Fitting a helical minibinder to an archaeal DUF2240 protein

A phenylalanine on one of the target's helices is the landmark of this site, and both helices of the starting binder rest side chains against it. The target is a DUF2240 family protein from Archaea, or possibly one domain of it, and the minibinder has 63 residues.

Target sequence: MSDELKNILASIFRMGKGSSLSRVEMRNLLVYNLRWFSPEKADRVVESAISSGLVRTEKDGMIVPAFDISSVKLDIDYTPPRDLDLEKMVRPLFERLIDTIMTTGLDRKETVRSINKKVTELNMIFPCAAVFVGIERGADMSAFYPEIENSILFQEGSRVA

Starting binder: SEEDREIMKRFFSAQVEAVEKGDNSLLFKLVSTFHDFLEGVRNKSPKAQEAIELFEELKKQLQ

Structure prediction before any mutation:
């Protein structure tokens, strides 16, 4: 969790009318008002804020800060670093996989059950099985492939060794 | 090894392609061959090379 994420969140919540923002409002502030991120990167920022616990989701779907916005010191011309490593800000891989599969219409329990069934059937680790479930559901899982190939498949080889 | 990592990536890519095509029979064959490869690497046996050769044959079925 980096101070940069707090800086980004303080910036958008200070621009809002109230103490809460929807996911769409947060994304639009980052993309269109501030012009800091592409839509895809803005979505990753919002997901990271939720998974890190820096914000929480209310019953009505609105998102509120879980830290003191006024404690963040920002220069008037603050912008995030261009080399911001969004991968370090992103939620655990298994949570991101589950959420992506859920966009196809399964709830979380159904999603985890499907993945675990695939794990057992193929004797594969959870992240690989989740990719296969997502593809079968019609989700675009391609964003996960580099992470899986470069870190997760290597861990499978280490298990064998 | 770096060679083993590249081979594992190729297995994964082929498995993904089989899933995309809905060919579960081929997917099972690719996964089984991948496990044979891993076992061969672990035991330092010729089973690893035999798995690579079968993998290349199975890839032709994706075309």
């Amino acid at each position: 969790m980096s101070d940069e994420l707090k800086n980004i969140l303080a910036s958008i919540f200070r621009m809002g009318k109230g103490s809460s923002l929807s996911r769409v409002e947060m994304r639009n502030l980052l993309v269109y008002n501030l012009r800091w991120f592409s839509p895809e990167k803005a979505d990753r920022v919002v997901e990271s804020a939720i998974s890190s616990g820096l914000v929480r989701t209310e019953k009505d779907g609105m998102i509120v800060p879980a830290f003191d916005i006024s404690s963040v010191k920002l220069d008037i011309d603050y912008t995030p670093p261009r080399d911001l490593d969004l991968e370090k800000m992103v939620r655990p891989l298994f949570e991101r996989l589950i959420d992506t599969i859920m966009t196809t219409g399964l709830d979380r329990k159904e999603t985890v059950r499907s993945i675990n069934k695939k794990v057992t059937e193929l004797n594969m680790i959870f992240p690989c099985a989740a990719v296969f479930v997502g593809i079968e559901r019609g989700a675009d899982m391609s964003a996960f492939y580099p992470e899986i190939e470069n870190s997760i498949l290597f861990q499978e080889g280490s298990r064998v060794a | 090894s770096e060679e083993d990592r590249e081979i594992m990536k190729r297995f994964f890519s082929a498995q993904v392609e089989a899933v995309e095509k809905g060919d579960n029979s081929l997917l099972f064959k690719l996964v089984s061959t991948f496990h044979d490869f891993l076992e061969g690497v672990r035991n330092k046996s010729p089973k690893a090379q035999e798995a690579i050769e079968l993998f290349e044959e199975l890839k032709k079925q994706l075309q």

Nothing here has been measured: every structure and every effect on binding is a prediction. Each trial edits the template, meaning the best design so far, and is compared with it. All edits are in the binder, and residues numbered above 100 always belong to the target.

Trial 1. Q15->M changes a first-helix residue lying against the target's F132, and F28->M a second-helix residue lying against L122. Computed binding goes up, and the pair enters the template. Each methionine keeps its predecessor's partner. A nonpolar chain plausibly suits the F132 ring better than an amide does, though either edit could account for the gain.

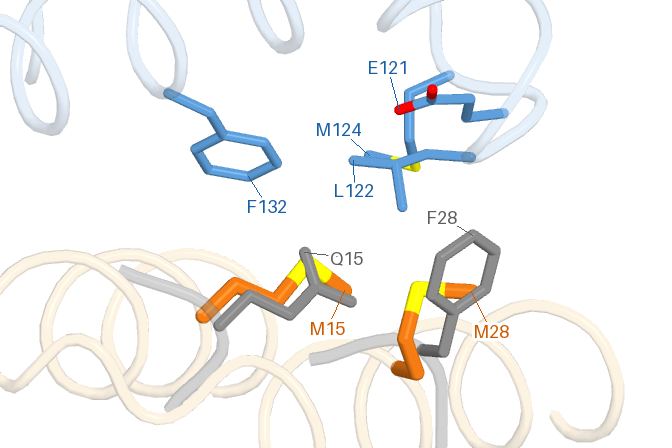
Q15->M and F28->M near E121, L122, M124 and F132, with old side chains gray, new ones orange and target residues blue. The close-ups each come from a single predicted structure, whose polar contacts are dashed; the discussion ignores those that don't recur across predictions.

Trial 2. E20->D and F34->L shorten residues that touch the target's I135 and M124, respectively. The pair is expected to hurt and is dropped. D20 only grazes I135, and L34 has no lasting partner, which suggests that the shorter side chains lack the necessary reach.

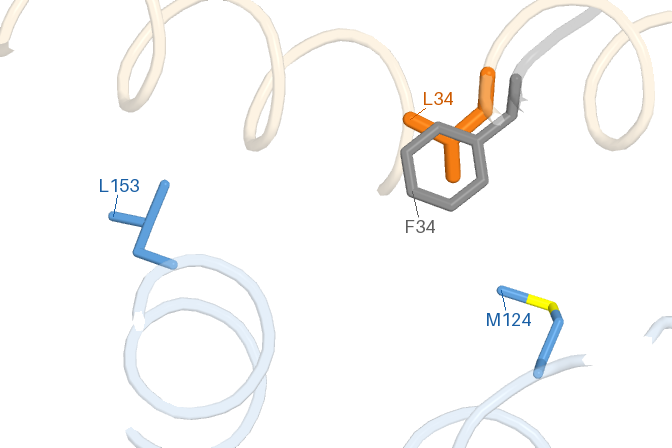
F34->L beside target M124 and L153.

Trial 3. R5->M replaces a first-helix arginine with no stable target contact, while M28->H alters the residue against L122. Together they are expected to help, and the template takes both. M5 meets the target's K59 and L153; H28 stays on L122 and hydrogen-bonds to E121. The added nonpolar contact, the polar bond or both may be responsible.

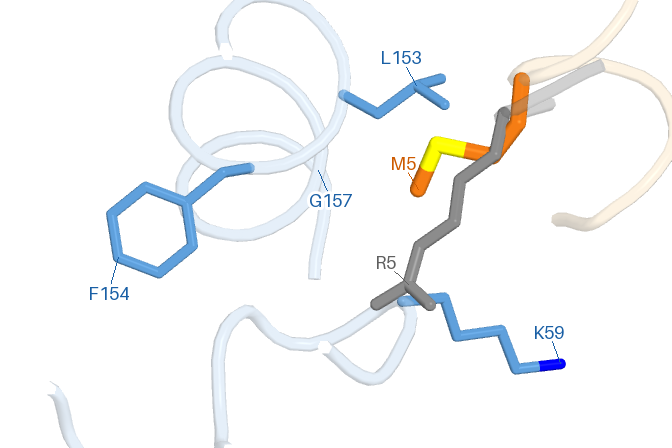
R5->M with target K59, L153, F154 and G157.

Trial 4. F12->L changes the ring seated among the target's C128, Y145, I148, E149 and I152, and E20->F the glutamate on I135. Computed binding goes down sharply. No reliable arrangement of the complex emerges, so new contacts cannot be read. Leucine may underfill the pocket, although the new ring at 20 could also be at fault.

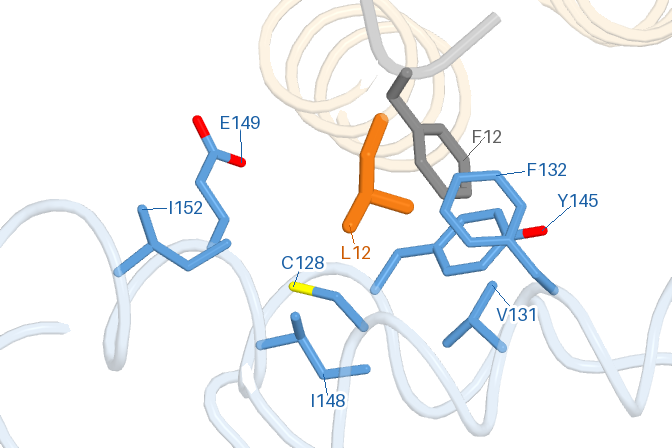
F12->L amid target C128, F132, Y145, I148, E149 and I152.

Trial 5. M15->R puts a charge where methionine now touches M124 and F132; L27->G removes a side chain that just brushes L122 and F132. This is expected to hurt badly, and the binder's placement becomes uncertain. Arginine is probably ill suited to that greasy patch, and glycine may loosen the second helix.

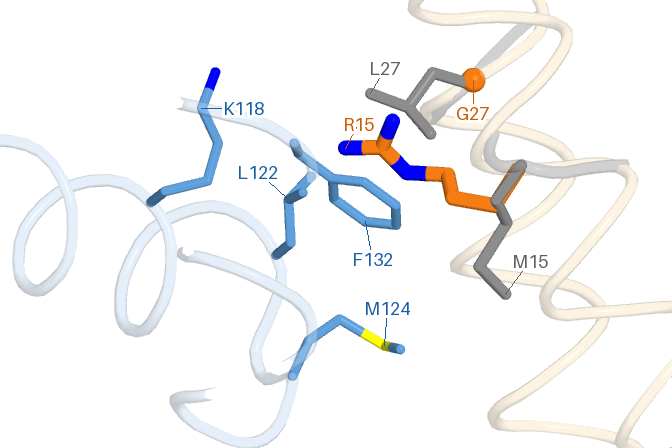
M15->R and L27->G, laid onto the template's pose, near target L122, M124 and F132.

Trial 6. K9->M replaces a lysine lying along E149 and L153. H35->R replaces a second-helix histidine that rests on N123 and hydrogen-bonds to the backbone of L122 and N123, in a target loop and the residue just before it. Computed binding goes far down, with no dependable pose. Long, flexible arginine may not reproduce those bonds, and methionine forfeits any charge attraction to E149.

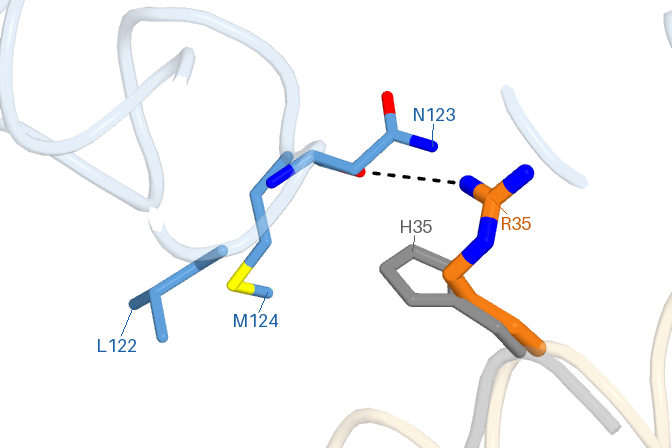
H35->R beside target L122, N123 and M124.

Trial 7. V19->I enlarges a residue on F132 and I135, and L27->F enlarges one in marginal contact with L122 and F132. The edits are expected to hurt a great deal. Yet I19 adds E136, F27 settles on both its neighbors, and binder residues M5 and F12 gain partners. H28, however, loses both E121 and L122. Extra bulk around F132 may shift the binder, so more contact need not mean a better fit.

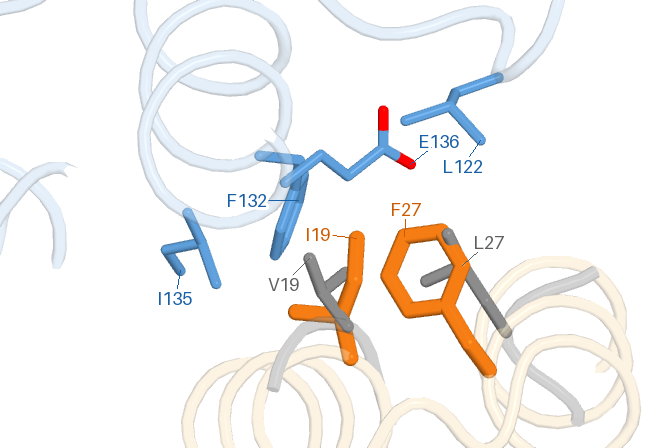
V19->I and L27->F near target L122, F132, I135 and E136.

Trial 8. H35->Y changes the histidine bonded to the target backbone, and V41->Y a valine farther along the second helix that touches V160. Computed binding goes down. Y41 keeps V160, and Y35 bonds to the N123 backbone but not to that of L122. The binder's M15 and F34 leave M124, and H28 loses its bond to E121. The larger rings probably hold the binder away from the loop.

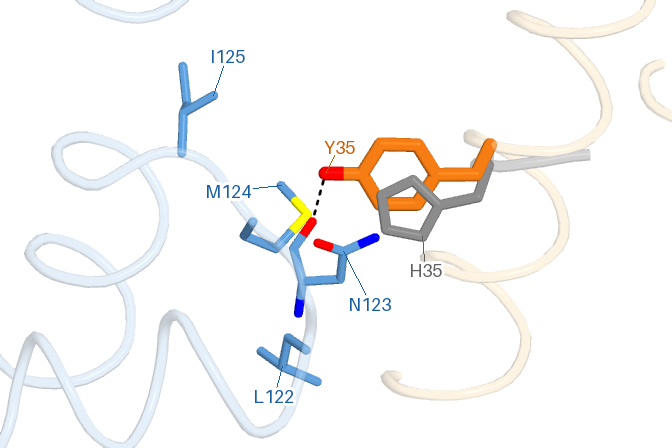
H35->Y with target L122, N123, M124 and I125.

Trial 9. M5->R and H28->F restore two starting residues, in place of a methionine on the target's K59 and L153 and a histidine on E121 and L122. The reversal is expected to hurt. R5 keeps only L153, F28 keeps only L122, and M15 slips off M124. This agrees with trial 3, again without separating the two positions.

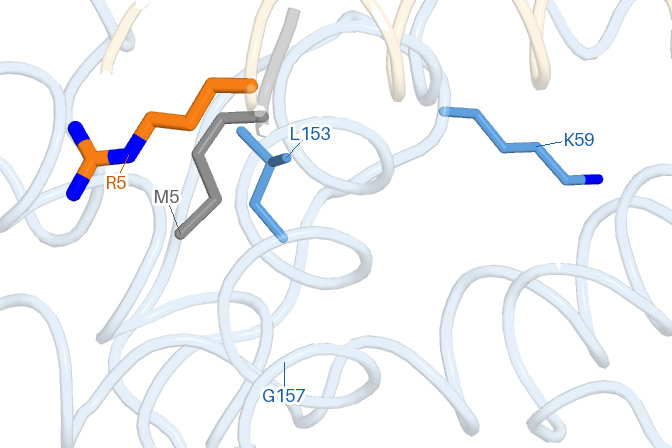
M5->R near target K59, L153 and G157.

Trial 10. F12->K exchanges the ring in the pocket between C128 and Y145 for an amine, and E20->T shortens the residue on I135. A steep drop in computed binding follows, and the complex has no trustworthy pose. Burying a charge among mostly nonpolar walls is the likelier cause, even with E149 nearby.

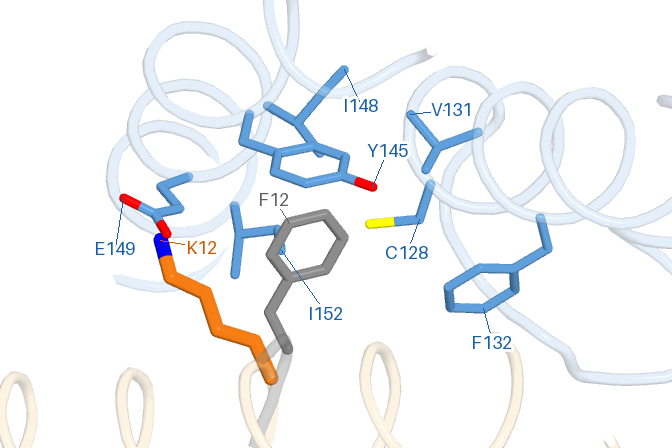
F12->K, laid onto the template's pose, among target C128, Y145, I148, E149 and I152.

Trial 11. H35->F replaces the histidine bonded to L122 and N123, while V41->Q makes the residue on V160 polar. The combination is expected to hurt severely, and no convincing complex forms. Phenylalanine cannot make histidine's hydrogen bonds. With trials 6 and 8, this suggests that the loop favors a compact polar ring, though each trial carries a second edit.

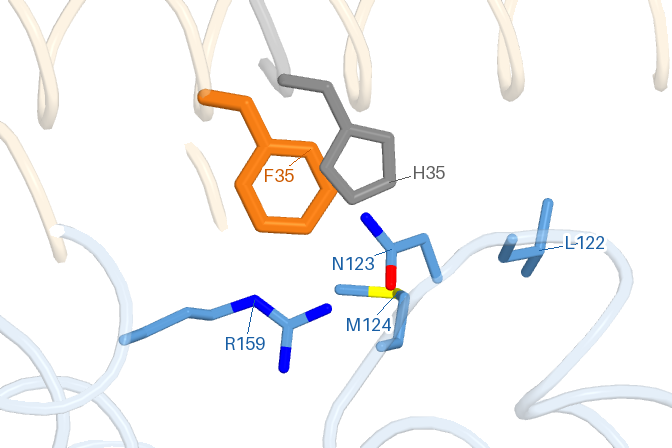
H35->F near target L122, N123, M124 and R159.

Trial 12. V19->Q and L38->N put amides in place of a valine on F132 and I135 and a second-helix leucine on E156. Computed binding goes down heavily, leaving the pose unresolved. Glutamine would bring a polar group against two hydrophobic side chains, and asparagine, a poor helix former, may add to the cost.

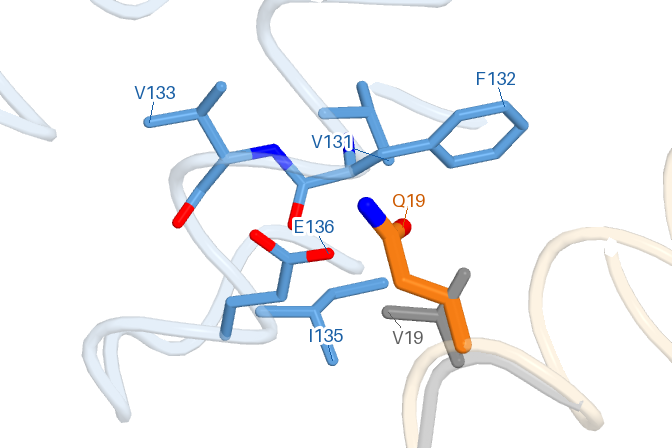
V19->Q, laid onto the template's pose, beside target F132, I135 and E136.

Trial 13. M8->Y alone changes a first-helix residue touching I152, L153 and E156. Computed binding stays about level, and the template keeps methionine. Y8 retains I152 and L153 but loses E156, while the binder's L27 comes onto L122. The position seems to accommodate a ring without profiting from it.

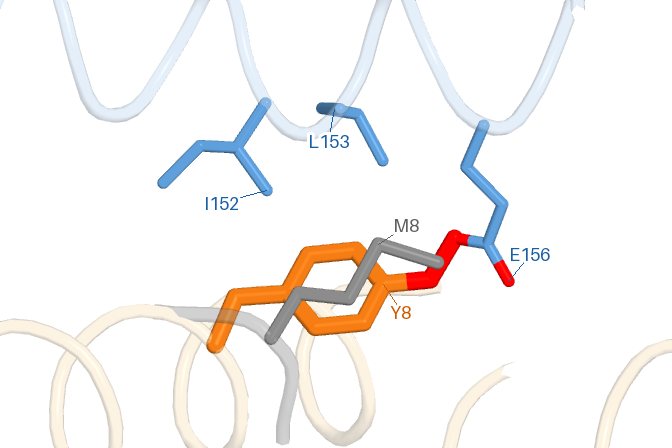
M8->Y with target I152, L153 and E156.

Trial 14. V16->L lengthens a residue on I135 and Y145, and F34->Y adds a hydroxyl to the ring on M124. These edits are expected to hurt greatly. L16 trades I135 for F132, and the binder's F12 trades Y145 for F132. Y34 leaves M124 and merely skims I152 and E156. Both side chains may be too long for their places, disturbing the packing around F12.

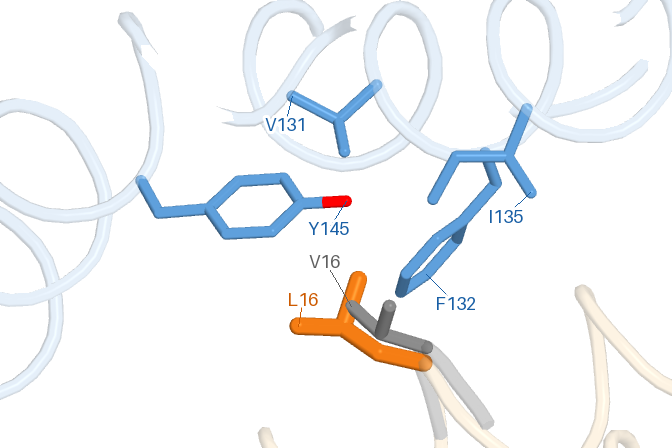
V16->L among target V131, F132, I135 and Y145.

Trial 15. M8->A, another single edit, cuts the side chain on I152, L153 and E156 to a methyl group. Computed binding goes up, and A8 joins the template. Alanine touches only L153, but the binder's D4 now reaches L153, M5 reaches N150 and F34 reaches I152. A small, helix-favoring residue probably lets its neighbors settle closer than methionine or tyrosine allows.

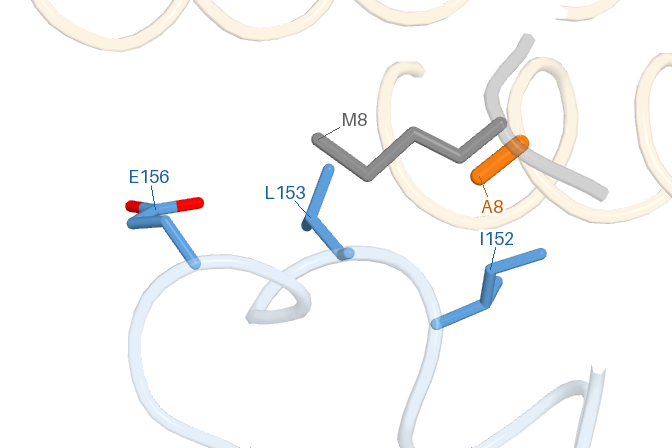
M8->A with target I152, L153 and E156.

Trial 16. E20->D shortens a residue now only skirting I135 and Y145, and F34->V removes the ring touching M124 and I152. The pair is expected to hurt considerably. D20 hardly meets I135, and V34 has no persistent contact. The binder's D4 and L38 lose L153, and M5 loses N150. As in trial 2, the missing ring is the likelier explanation, but aspartate accompanies its removal both times.

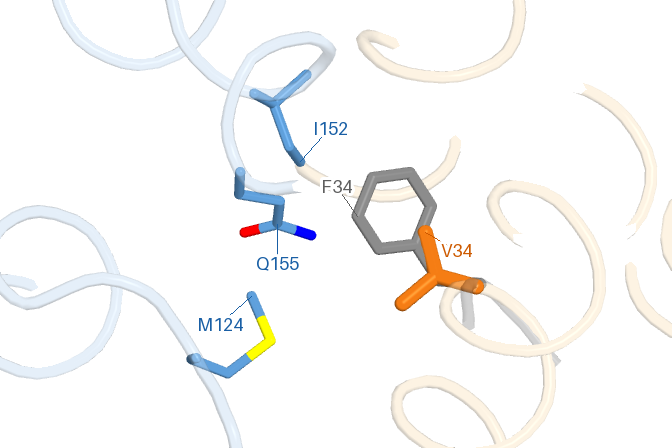
F34->V near target M124, I152 and Q155.

Trial 17. K9->R keeps the positive charge beside E149, while F12->L again replaces the ring among C128, Y145, I148, E149 and I152. Computed binding goes down a long way, and no clear pose remains. Leucine has now fared poorly with two different companion edits, strengthening the inference that this pocket needs phenylalanine's broad, flat surface.

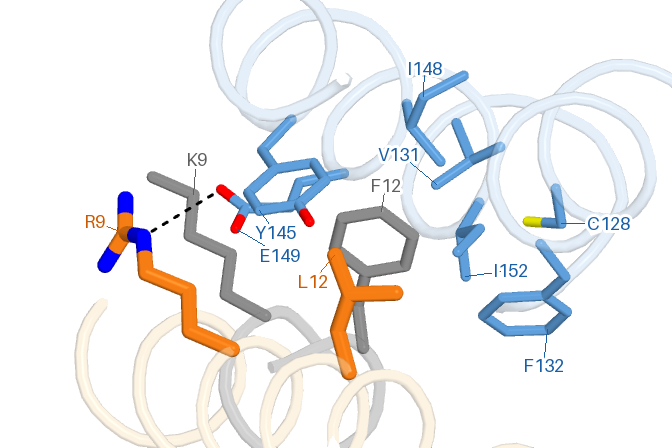
K9->R and F12->L near target C128, Y145, I148, E149 and I152.

Trial 18. V31->A trims a second-helix residue on L122 and M124, and L38->V one now touching L153 and Q155. Little change in binding is expected, so the template stands. A31 keeps both partners, V38 only brushes L153, and D4 loses it. The binder's L27 gains L122, while H35 swaps its bond to the L122 backbone for another to N123. Small adjustments apparently offset the lost bulk.

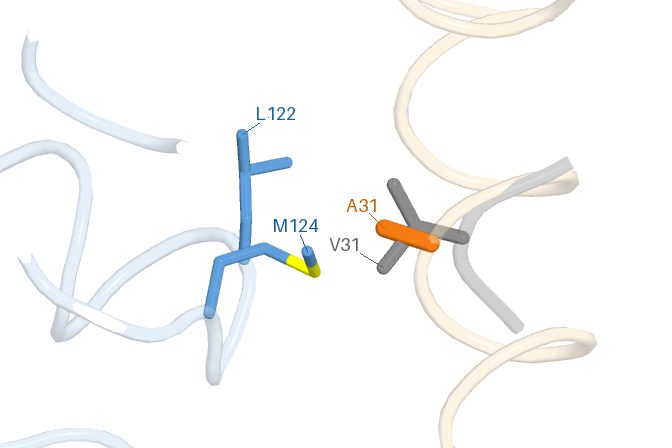
V31->A beside target L122 and M124.

The best design is the template from trial 15, which differs from the start by R5->M, M8->A, Q15->M and F28->H. Its computed binding is far better than the starting binder's, and its interface is predicted with confidence. H28 still touches L122, although its bond to E121 is absent from this last structure.

Final binder: SEEDMEIAKRFFSAMVEAVEKGDNSLLHKLVSTFHDFLEGVRNKSPKAQEAIELFEELKKQLQ

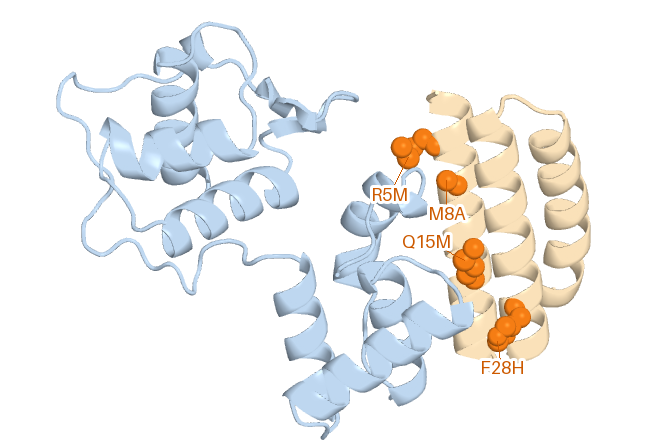
The whole final complex, with the target pale blue, the binder pale orange and side chains that differ from the start as orange spheres.

For this target, the predictions favor a closely fitted nonpolar face. On the binder's first helix, F12 fills the pocket lined by C128, Y145, I148, E149 and I152. M15 lies across M124 and F132, and compact valines at 16 and 19 cover I135, Y145 and F132. Near the target's L153, the preference is for methionine at 5 and alanine at 8.

On the second helix, the predictions favor phenylalanine at 34, bridging M124 and I152, and histidines at 28 and 35, the latter bonding to the backbone of L122 and N123. Positions 31 and 38 tolerate smaller nonpolar residues. The changes to avoid are replacing F12, F34 or H35, putting charged or polar groups at 15 or 19, and adding bulk at 16, 19 or 27. These cautions all rest on paired edits; only the preference at position 8 is isolated.